Student: The target is a response regulator transcription factor from Thermoactinomycetaceae, possibly just one domain: MEEHQVDLTPMERKVAIQIAKGKTNAEIADHLFISQRRVGQLISSIKRKWQVHSRVLIGMMALHLGWATLAIHPRTVEVLEKKVHVR

The starting binder is an antibody Fv: VH: QVHLVQSGAEVKEPGSSVTVSCKASGGSFSNAIFSWVRQAPGQGLEWMGGIIPKSGTQTSAQRFQGRVTFTADESTTTVYMDLSSLRSDDTAVYYCARIEESPGDGGSDDGSDFFGSWGQGTLVTVSS VL: EIVMTQSPATLSLSSGERATLSCRASRSIYNALAWYQQKPGQAPRLLIYDASKRATGFSARFAGSGSGTEFTLTISSLQSEDSAIYYCQQLYDGLSYTFGQGTKVEIK

Predicted complex (target, then binder):
């Protein structure tokens, strides 16, 4: 029986989504209109709740949960797919 | 020591606009977050919105969207609030405030935001 | 937006008594709560940040407590200079830094 709280608050979810979009702490703070230290506190809470040690894993989890999509230019995806298939 | 000095009192006609200035000194300006709070006579504090001078990003409370604009001038370390379409219930004292971080007790990730520095307030009276 | 509700509206007490002021958030704000003191004709002054940390220049008679949705400001031995209006404010959601409506503290 797990006793950990793994659900994110609305603010924590917003932070996770921004991390998945590749934003820095400064950019997240700007987007949410809070200090960078508050962003750090929210990130620490997410890491604790999800038992991860890396902000990269926060972003990967947000993508996995369907909360965000990759912010990659469609043409970049097309180029990468062509190179993989040429093999 | 952060000091915030606001422009003087104004008397305005309904339907007009007002601009209140807030000059900051004694701290970093462009990386700060500035907010505006108003207080009608005998009433409580009402957050209006604010601006981050470095990016120019602003936000406003929903009830003021479409009527309030926040700007910043880095060369004079001054932030501005412009409120348009004034009406009598906009009569209030308008405060600027700077969001500050706790001084910390040795940890870089401790503390949170608070409105630590406040301007002296600017009375805006809208005649009825 | 997060609604902050304070009670009571007015608290009339004798000097030396303990004042207890309540603040409730409409949803969890963690510890992102500040208390401000405002005296007539003055700007608000930061009193408590992070729900429980006292600002410089305030006596240890002032104590903040709580987390989540329920918060309390206590003044352990009320002095005449403590007569003021006290506001709580959530600083969790930066898109709506909302205040409570205030509690006026009076000395009988």
């Amino acid at each position: 029986m797990e006793e950990h709280q793994v659900d994110l608050t609305p603010m924590e979810r917003k932070v996770a989504i921004q991390i998945a979009k590749g934003k820095t702490n400064a950019e997240i703070a700007d987007h949410l209109f809070i200090s960078q230290r508050r962003v750090g506190q929210l990130i620490s809470s997410i890491k604790r709740k999800w038992q991860v040690h890396s902000r990269v894993l926060i972003g990967m989890m947000a993508l996995h949960l369907g909360w965000a999509t990759l912010a990659i230019h469609p043409r970049t995806v097309e180029v990468l797919e062509k190179k993989v298939h040429v093999r | 020591q952060v000091h915030l000095v606001q422009s003087g009192a104004e008397v305005k006609e309904p339907g007009s606009s007002v601009t209140v200035s807030c000059k900051a000194s004694g701290g970093s300006f462009s990386n700060a977050i500035f907010s505006w709070v108003r207080q009608a006579p005998g009433q409580g504090l009402e957050w209006m919105g604010g601006i981050i001078p470095k990016s120019g990003t602003q936000t406003s409370a929903q009830r003021f969207q479409g009527r309030v604009t926040f700007t910043a001038d880095e060369s004079t370390t001054t932030v501005y609030m412009d409120l348009s379409s004034l009406r009598s219930d906009d009569t209030a004292v308008y405060y600027c405030a700077r969001i500050e971080e706790s001084p910390g007790d040795g940890g870089s990730d401790d503390g949170s935001d608070f409105f630590g520095s406040w301007g002296q307030g600017t009375l805006v009276t809208v005649s009825s | 937006e997060i609604v902050m509700t304070q009670s009571p509206a007015t608290l009339s007490l004798s000097s030396g008594e303990r004042a207890t002021l309540s603040c409730r958030a409409s949803r969890s704000i963690y510890n992102a709560l500040a208390w401000y003191q405002q005296k007539p004709g003055q700007a608000p002054r930061l009193l408590i940040y992070d729900a429980s940390k006292r600002a410089t220049g305030f006596s240890a008679r002032f104590a903040g407590s709580g987390s989540g949705t329920e918060f309390t400001l206590t003044i352990s031995s009320l002095q005449s200079e403590d007569s003021a209006i006290y506001y709580c404010q959530q600083l969790y959601d930066g898109l709506s830094y909302t205040f409570g409506q205030g509690t006026k503290v009076e000395i009988k």

How does it sit on the target?

Tutor: It has no reliable placement. All structures and binding outcomes here are computed, and none is measured. H: and L: mark the binder's heavy and light chains, each numbered sequentially, and unprefixed residues are the target's.

Student: Would H:T57→L, H:S102→N and L:L91→G make the binder better?

Tutor: Probably not; it looks worse. These positions lie in CDR-H2, CDR-H3 and CDR-L3 respectively. Neither design docks convincingly, so contacts cannot explain the decline.

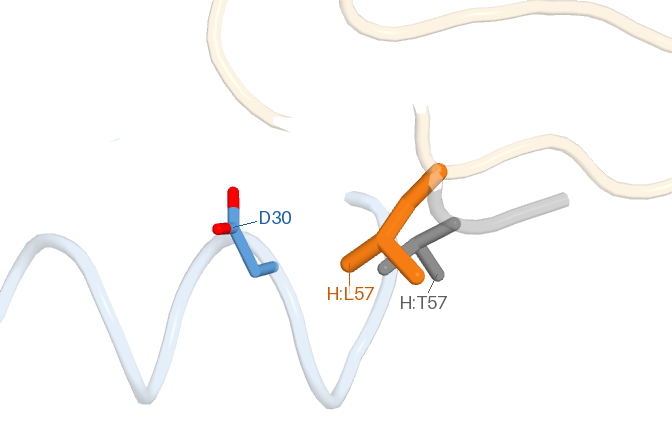
H:T57→L near D30, with the old side chain gray, the new one orange and the target blue. Each close-up shows one of several predicted models, with close polar atoms joined by dashes; the text goes by what most predictions agree on, which may be fewer bonds.

Student: Should the starting design with H:G50→F, H:I52→M and H:T57→Y be considered a gain-of-binding candidate?

Tutor: No, it is predicted to lose binding. CDR-H2 gains aromatic bulk, but there is still no dependable pose to interpret.

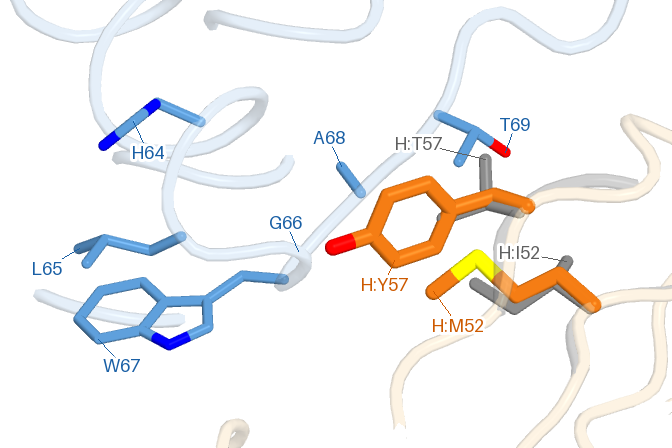
H:I52→M and H:T57→Y near H64 through T69, with the old binder overlaid on the new pose.

Student: If H:D110→S and L:L95→H went in instead, would the complex be more or less stable?

Tutor: More stable, in the prediction, and a defined pose appears. H:S110 in CDR-H3 rests against Q41, while L:H95 in CDR-L3 touches L32 and hydrogen-bonds to the H31 backbone. Leucine's side chain cannot make that bond, though either replacement could be responsible. Both carry forward into the best design so far.

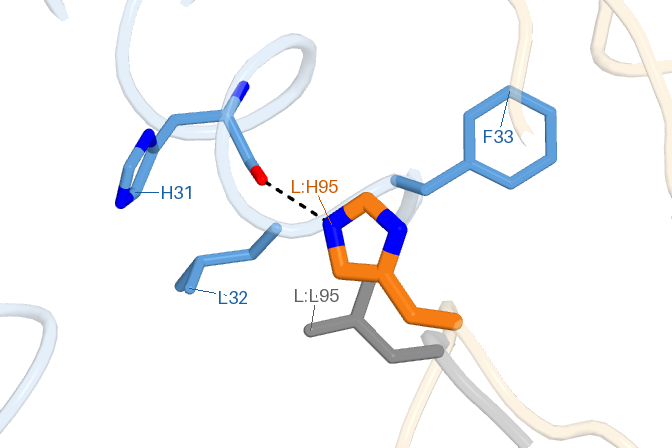
L:L95→H beside H31, L32 and F33.

Student: How do H:G50→D, L:Y92→V and L:D93→Y affect that design's bound state?

Tutor: The modelled bound state is greatly destabilised, with no clear placement left. H:G50 and L:D93 only graze F33 and M11 respectively, but L:Y92 in CDR-L3 lies against M11 and hydrogen-bonds to T9, the M11 backbone and, through its own backbone, R38. Losing its ring and hydroxyl may contribute.

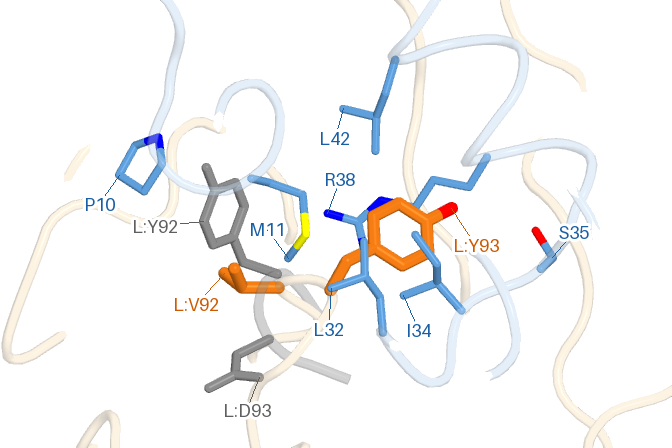
L:Y92→V and L:D93→Y overlaid on the earlier pose, near P10, M11 and R38.

Student: Does a candidate with H:I33→Y and H:D113→E gain or lose affinity?

Tutor: It loses much of its predicted affinity and no longer docks reliably. H:I33 in CDR-H1 nestles against F33 and I34, and H:D113 in CDR-H3 hydrogen-bonds to the side chain and backbone of S35. Both replacements are larger and may crowd this loop.

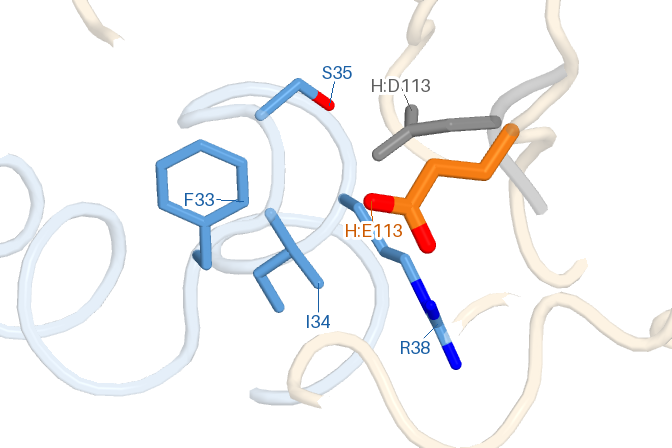
H:D113→E overlaid on the earlier pose, near F33, I34, S35 and R38.

Student: Would H:D113→I, L:Y92→K and L:Y97→T improve the binder?

Tutor: Probably not; it looks far worse, with an uncertain pose. Isoleucine cannot keep the side-chain bonds to S35, lysine removes the ring against M11, and threonine may be too short to copy L:Y97, which contacts F33 and bonds to its backbone. Any of these could matter.

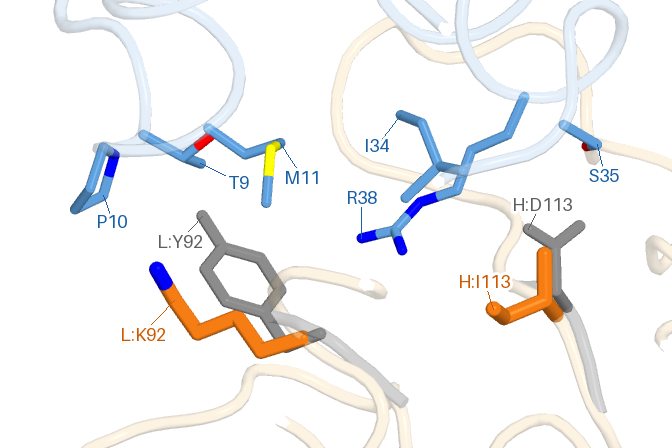
L:Y92→K and H:D113→I overlaid on the earlier pose, near T9, M11, S35 and R38.

Student: Do H:T57→K, H:G104→P and H:D113→S amount to a gain of binding?

Tutor: Yes, a large predicted gain. H:K57 lies against D30 and F33, which threonine only brushes. In CDR-H3, proline turns a glancing contact with Q41 into packing against Q41, L42 and S45, and may stiffen the loop. The pose shifts: H:S113 hydrogen-bonds to R38, and H:E101 takes over the bonds to S35. A few contacts go, including H:I52 with D30. The credit cannot be divided, and all three join the best design so far.

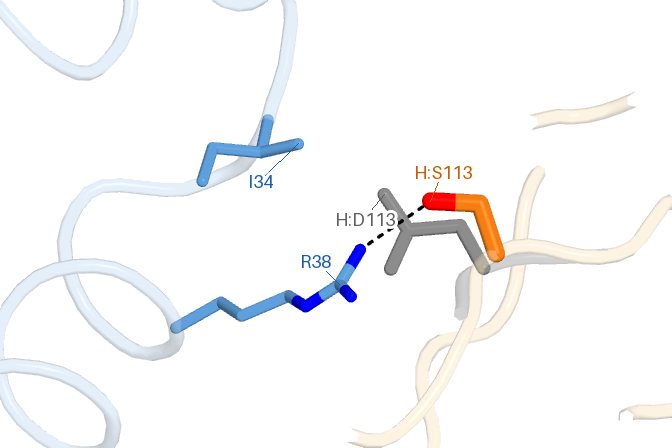
H:D113→S near I34 and R38, with the old binder overlaid on the new pose.

Student: With H:N31→D, H:G107→Y and L:N31→G added, is the complex more or less stable?

Tutor: It is expected to be more stable. H:Y107 in CDR-H3 keeps glycine's backbone bond to K49 and adds a ring against H4 and K49. H:S110 gains a bond to T9 and contact with E12, although H:P104 leaves L42. Position 31 scarcely engages the target in either binder chain, so tyrosine is the likeliest contributor, though it is not isolated. All three are kept.

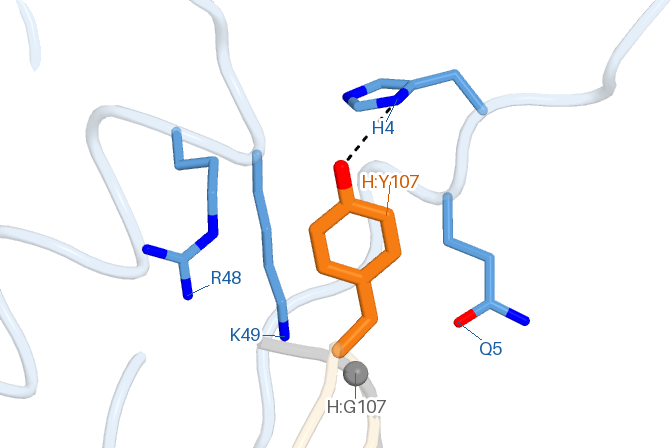
H:G107→Y beside H4, Q5, R48 and K49.

Student: What is the impact of H:D31→N, H:S55→Y and H:Y107→D on the bound state?

Tutor: It is strongly destabilised in the prediction, with no settled pose. H:D31 only skims S35, but H:S55 in CDR-H2 hydrogen-bonds to D30, where tyrosine may not fit. Aspartate also removes the ring lying against H4 and K49.

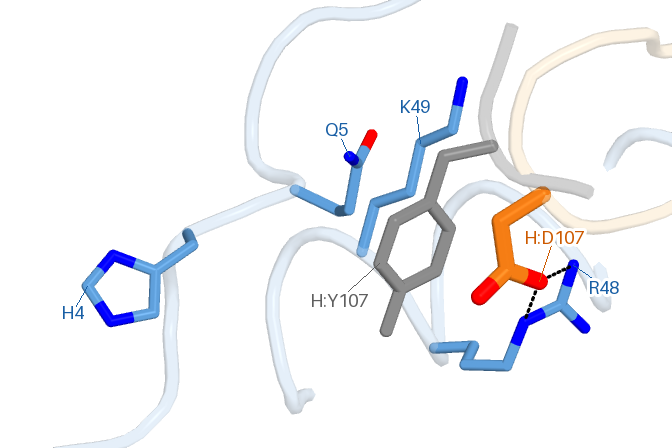
H:Y107→D with H4, Q5, R48 and K49.

Student: Is affinity gained or lost with H:K54→H, H:K57→Y and L:Y30→F?

Tutor: Predicted affinity is lost. The contacts explain little: H:H54 still grazes Q36, L:F30 in CDR-L1 still meets P10, and H:Y57 touches F33 as well as D30. Removing two positive charges from CDR-H2, near the acidic D30, may be the cost.

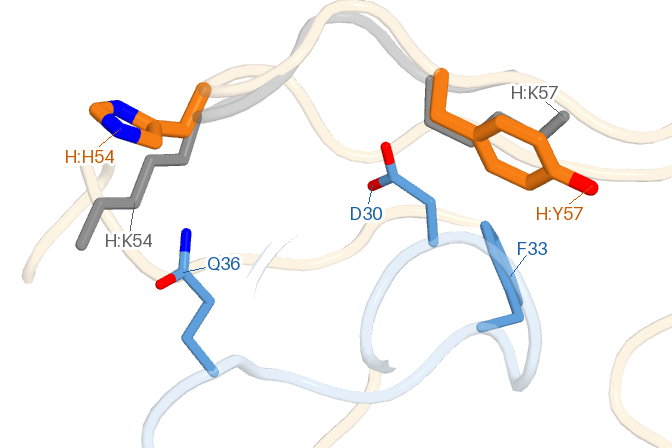
H:K57→Y and H:K54→H near D30, F33 and Q36.

Student: Would H:I33→Y and H:G111→D make a better binder?

Tutor: Probably not; it looks much worse and lacks a credible placement. H:I33 fits against F33, I34 and S35, while the backbone of H:G111 in CDR-H3 bonds to R38, perhaps leaving no room for a side chain. Both candidates with H:Y33 fare badly, though neither tests it alone.

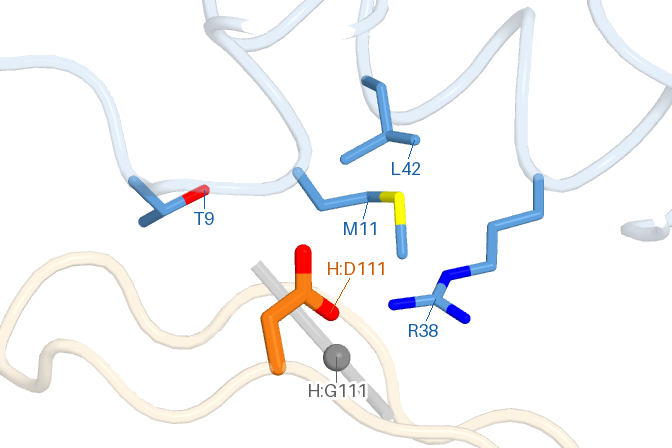
H:G111→D overlaid on the earlier pose, near T9, M11, R38 and L42.

Student: Is H:Y107→S with L:Y92→D a gain-of-binding candidate?

Tutor: No, computed binding falls. Serine gives up the hold on H4 and K49. L:Y92 now lies against K14, and aspartate trades that packing for a salt bridge while keeping the backbone bond. The new charge pair apparently cannot make up for losing both rings.

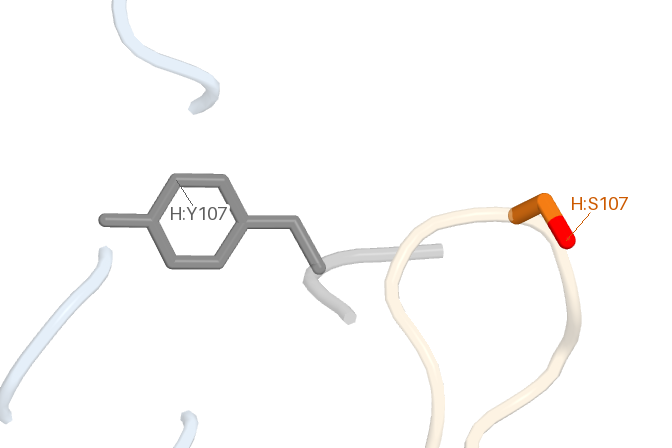
H:Y107→S, with the old binder overlaid on the new pose and no target residue close enough to draw.

Student: Would H:G50→S, H:P104→R and L:G94→S leave the complex more or less stable?

Tutor: Less stable, as modelled. H:S50 meets F33 more fully and L:S94 gains a bond to the L32 backbone. However, H:R104, while still touching Q41, brings a positive charge near R48. Repulsion or a looser loop might explain why H:Y107 and H:S110 lose their bonds to K49 and T9.

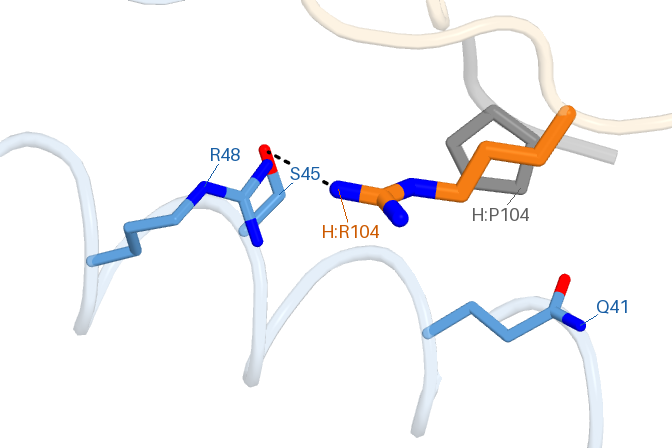
H:P104→R near Q41, S45 and R48.

Student: How would you characterise the effect of H:Q58→T and H:I99→V on the bound state?

Tutor: The predicted bound state is about unaltered. H:T58 in CDR-H2 picks up a faint touch on F33, H:V99 in CDR-H3 loses one, and L:Y92 loses its packing with K14. Both replaced positions seem peripheral, and neither replacement is kept.

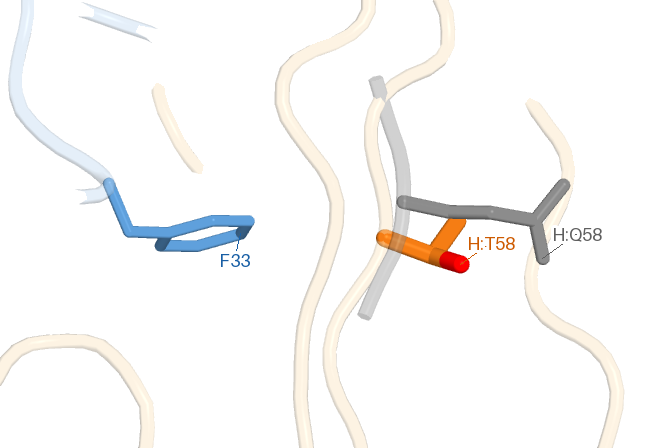
H:Q58→T beside F33.

Student: Do H:Y107→Q and H:S113→D raise or lower affinity?

Tutor: They lower predicted affinity sharply. Glutamine lets go of H4 and K49. The pose shifts, and H:D113 bonds to S35 in place of serine's bond to R38, while H:E101 loses S35. This reverses the earlier swap, suggesting that the two acidic residues compete for S35, though the missing ring may matter too.

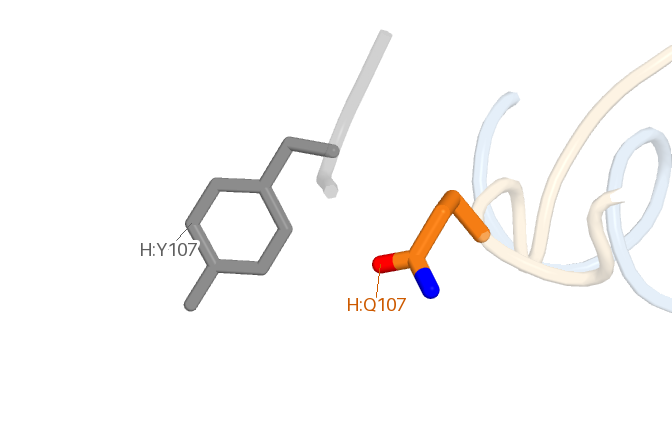
H:Y107→Q, with the old binder overlaid on the new pose and no target residue near enough to show.

Student: Would the binder be better with H:T59→V, H:I99→M and L:Y97→R?

Tutor: Probably not; it looks worse. The heavy-chain positions meet F33 much as before, and L:R97 turns a light touch into a bond to its backbone. Yet L:H95 loses contact with F33, and H:I33 with S35. A long, charged side chain may disturb this largely nonpolar patch.

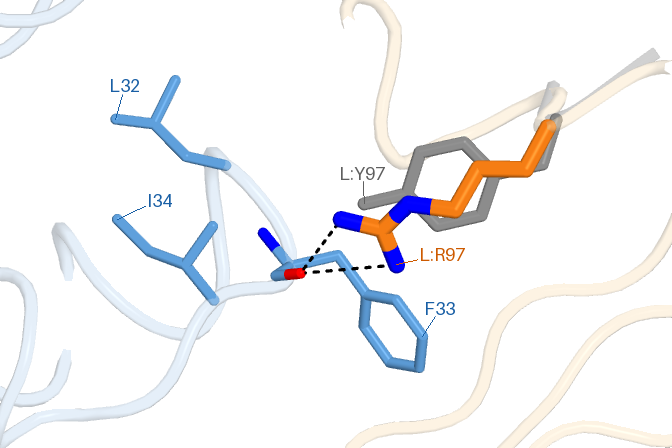
L:Y97→R near L32, F33 and I34.

Student: Which design comes out best overall?

Tutor: The one carrying H:N31→D, H:T57→K, H:G104→P, H:G107→Y, H:D110→S, H:D113→S, L:N31→G and L:L95→H. It is predicted to bind far better than the start, with moderate confidence in its interface.

Its sequence is: VH: QVHLVQSGAEVKEPGSSVTVSCKASGGSFSDAIFSWVRQAPGQGLEWMGGIIPKSGKQTSAQRFQGRVTFTADESTTTVYMDLSSLRSDDTAVYYCARIEESPPDGYSDSGSSFFGSWGQGTLVTVSS VL: EIVMTQSPATLSLSSGERATLSCRASRSIYGALAWYQQKPGQAPRLLIYDASKRATGFSARFAGSGSGTEFTLTISSLQSEDSAIYYCQQLYDGHSYTFGQGTKVEIK

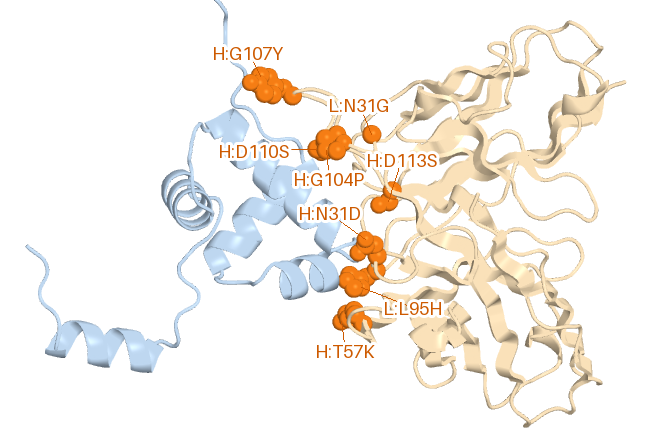
The final complex, with the target pale blue, the binder pale orange and side chains that differ from the start as orange spheres.

Student: What does this target want from a binder?

Tutor: The predictions favor a CDR-H3 with an aromatic H:Y107 against H4 and K49, a compact H:P104 on Q41, and an acidic H:E101 that bonds to S35 and pairs with R37. Small residues complete the loop, with H:S110 bonding to T9, and H:G111 and H:S113 to R38.

Around F33, they favor moderately sized packing residues at H:I33, H:I52 and H:T59, plus L:H95, which also bonds to the H31 backbone. D30 suits the small hydroxyl of H:S55 and the positive H:K57, while the rings of L:Y30 and L:Y92 cover P10 and K14.

They disfavor candidates that enlarge H:I33, H:S55 or H:G111, strip the ring from H:Y107 or L:Y92, put positive charge near R48, or restore an acid in place of H:S113. Because the replacements come in groups, each preference remains an inference.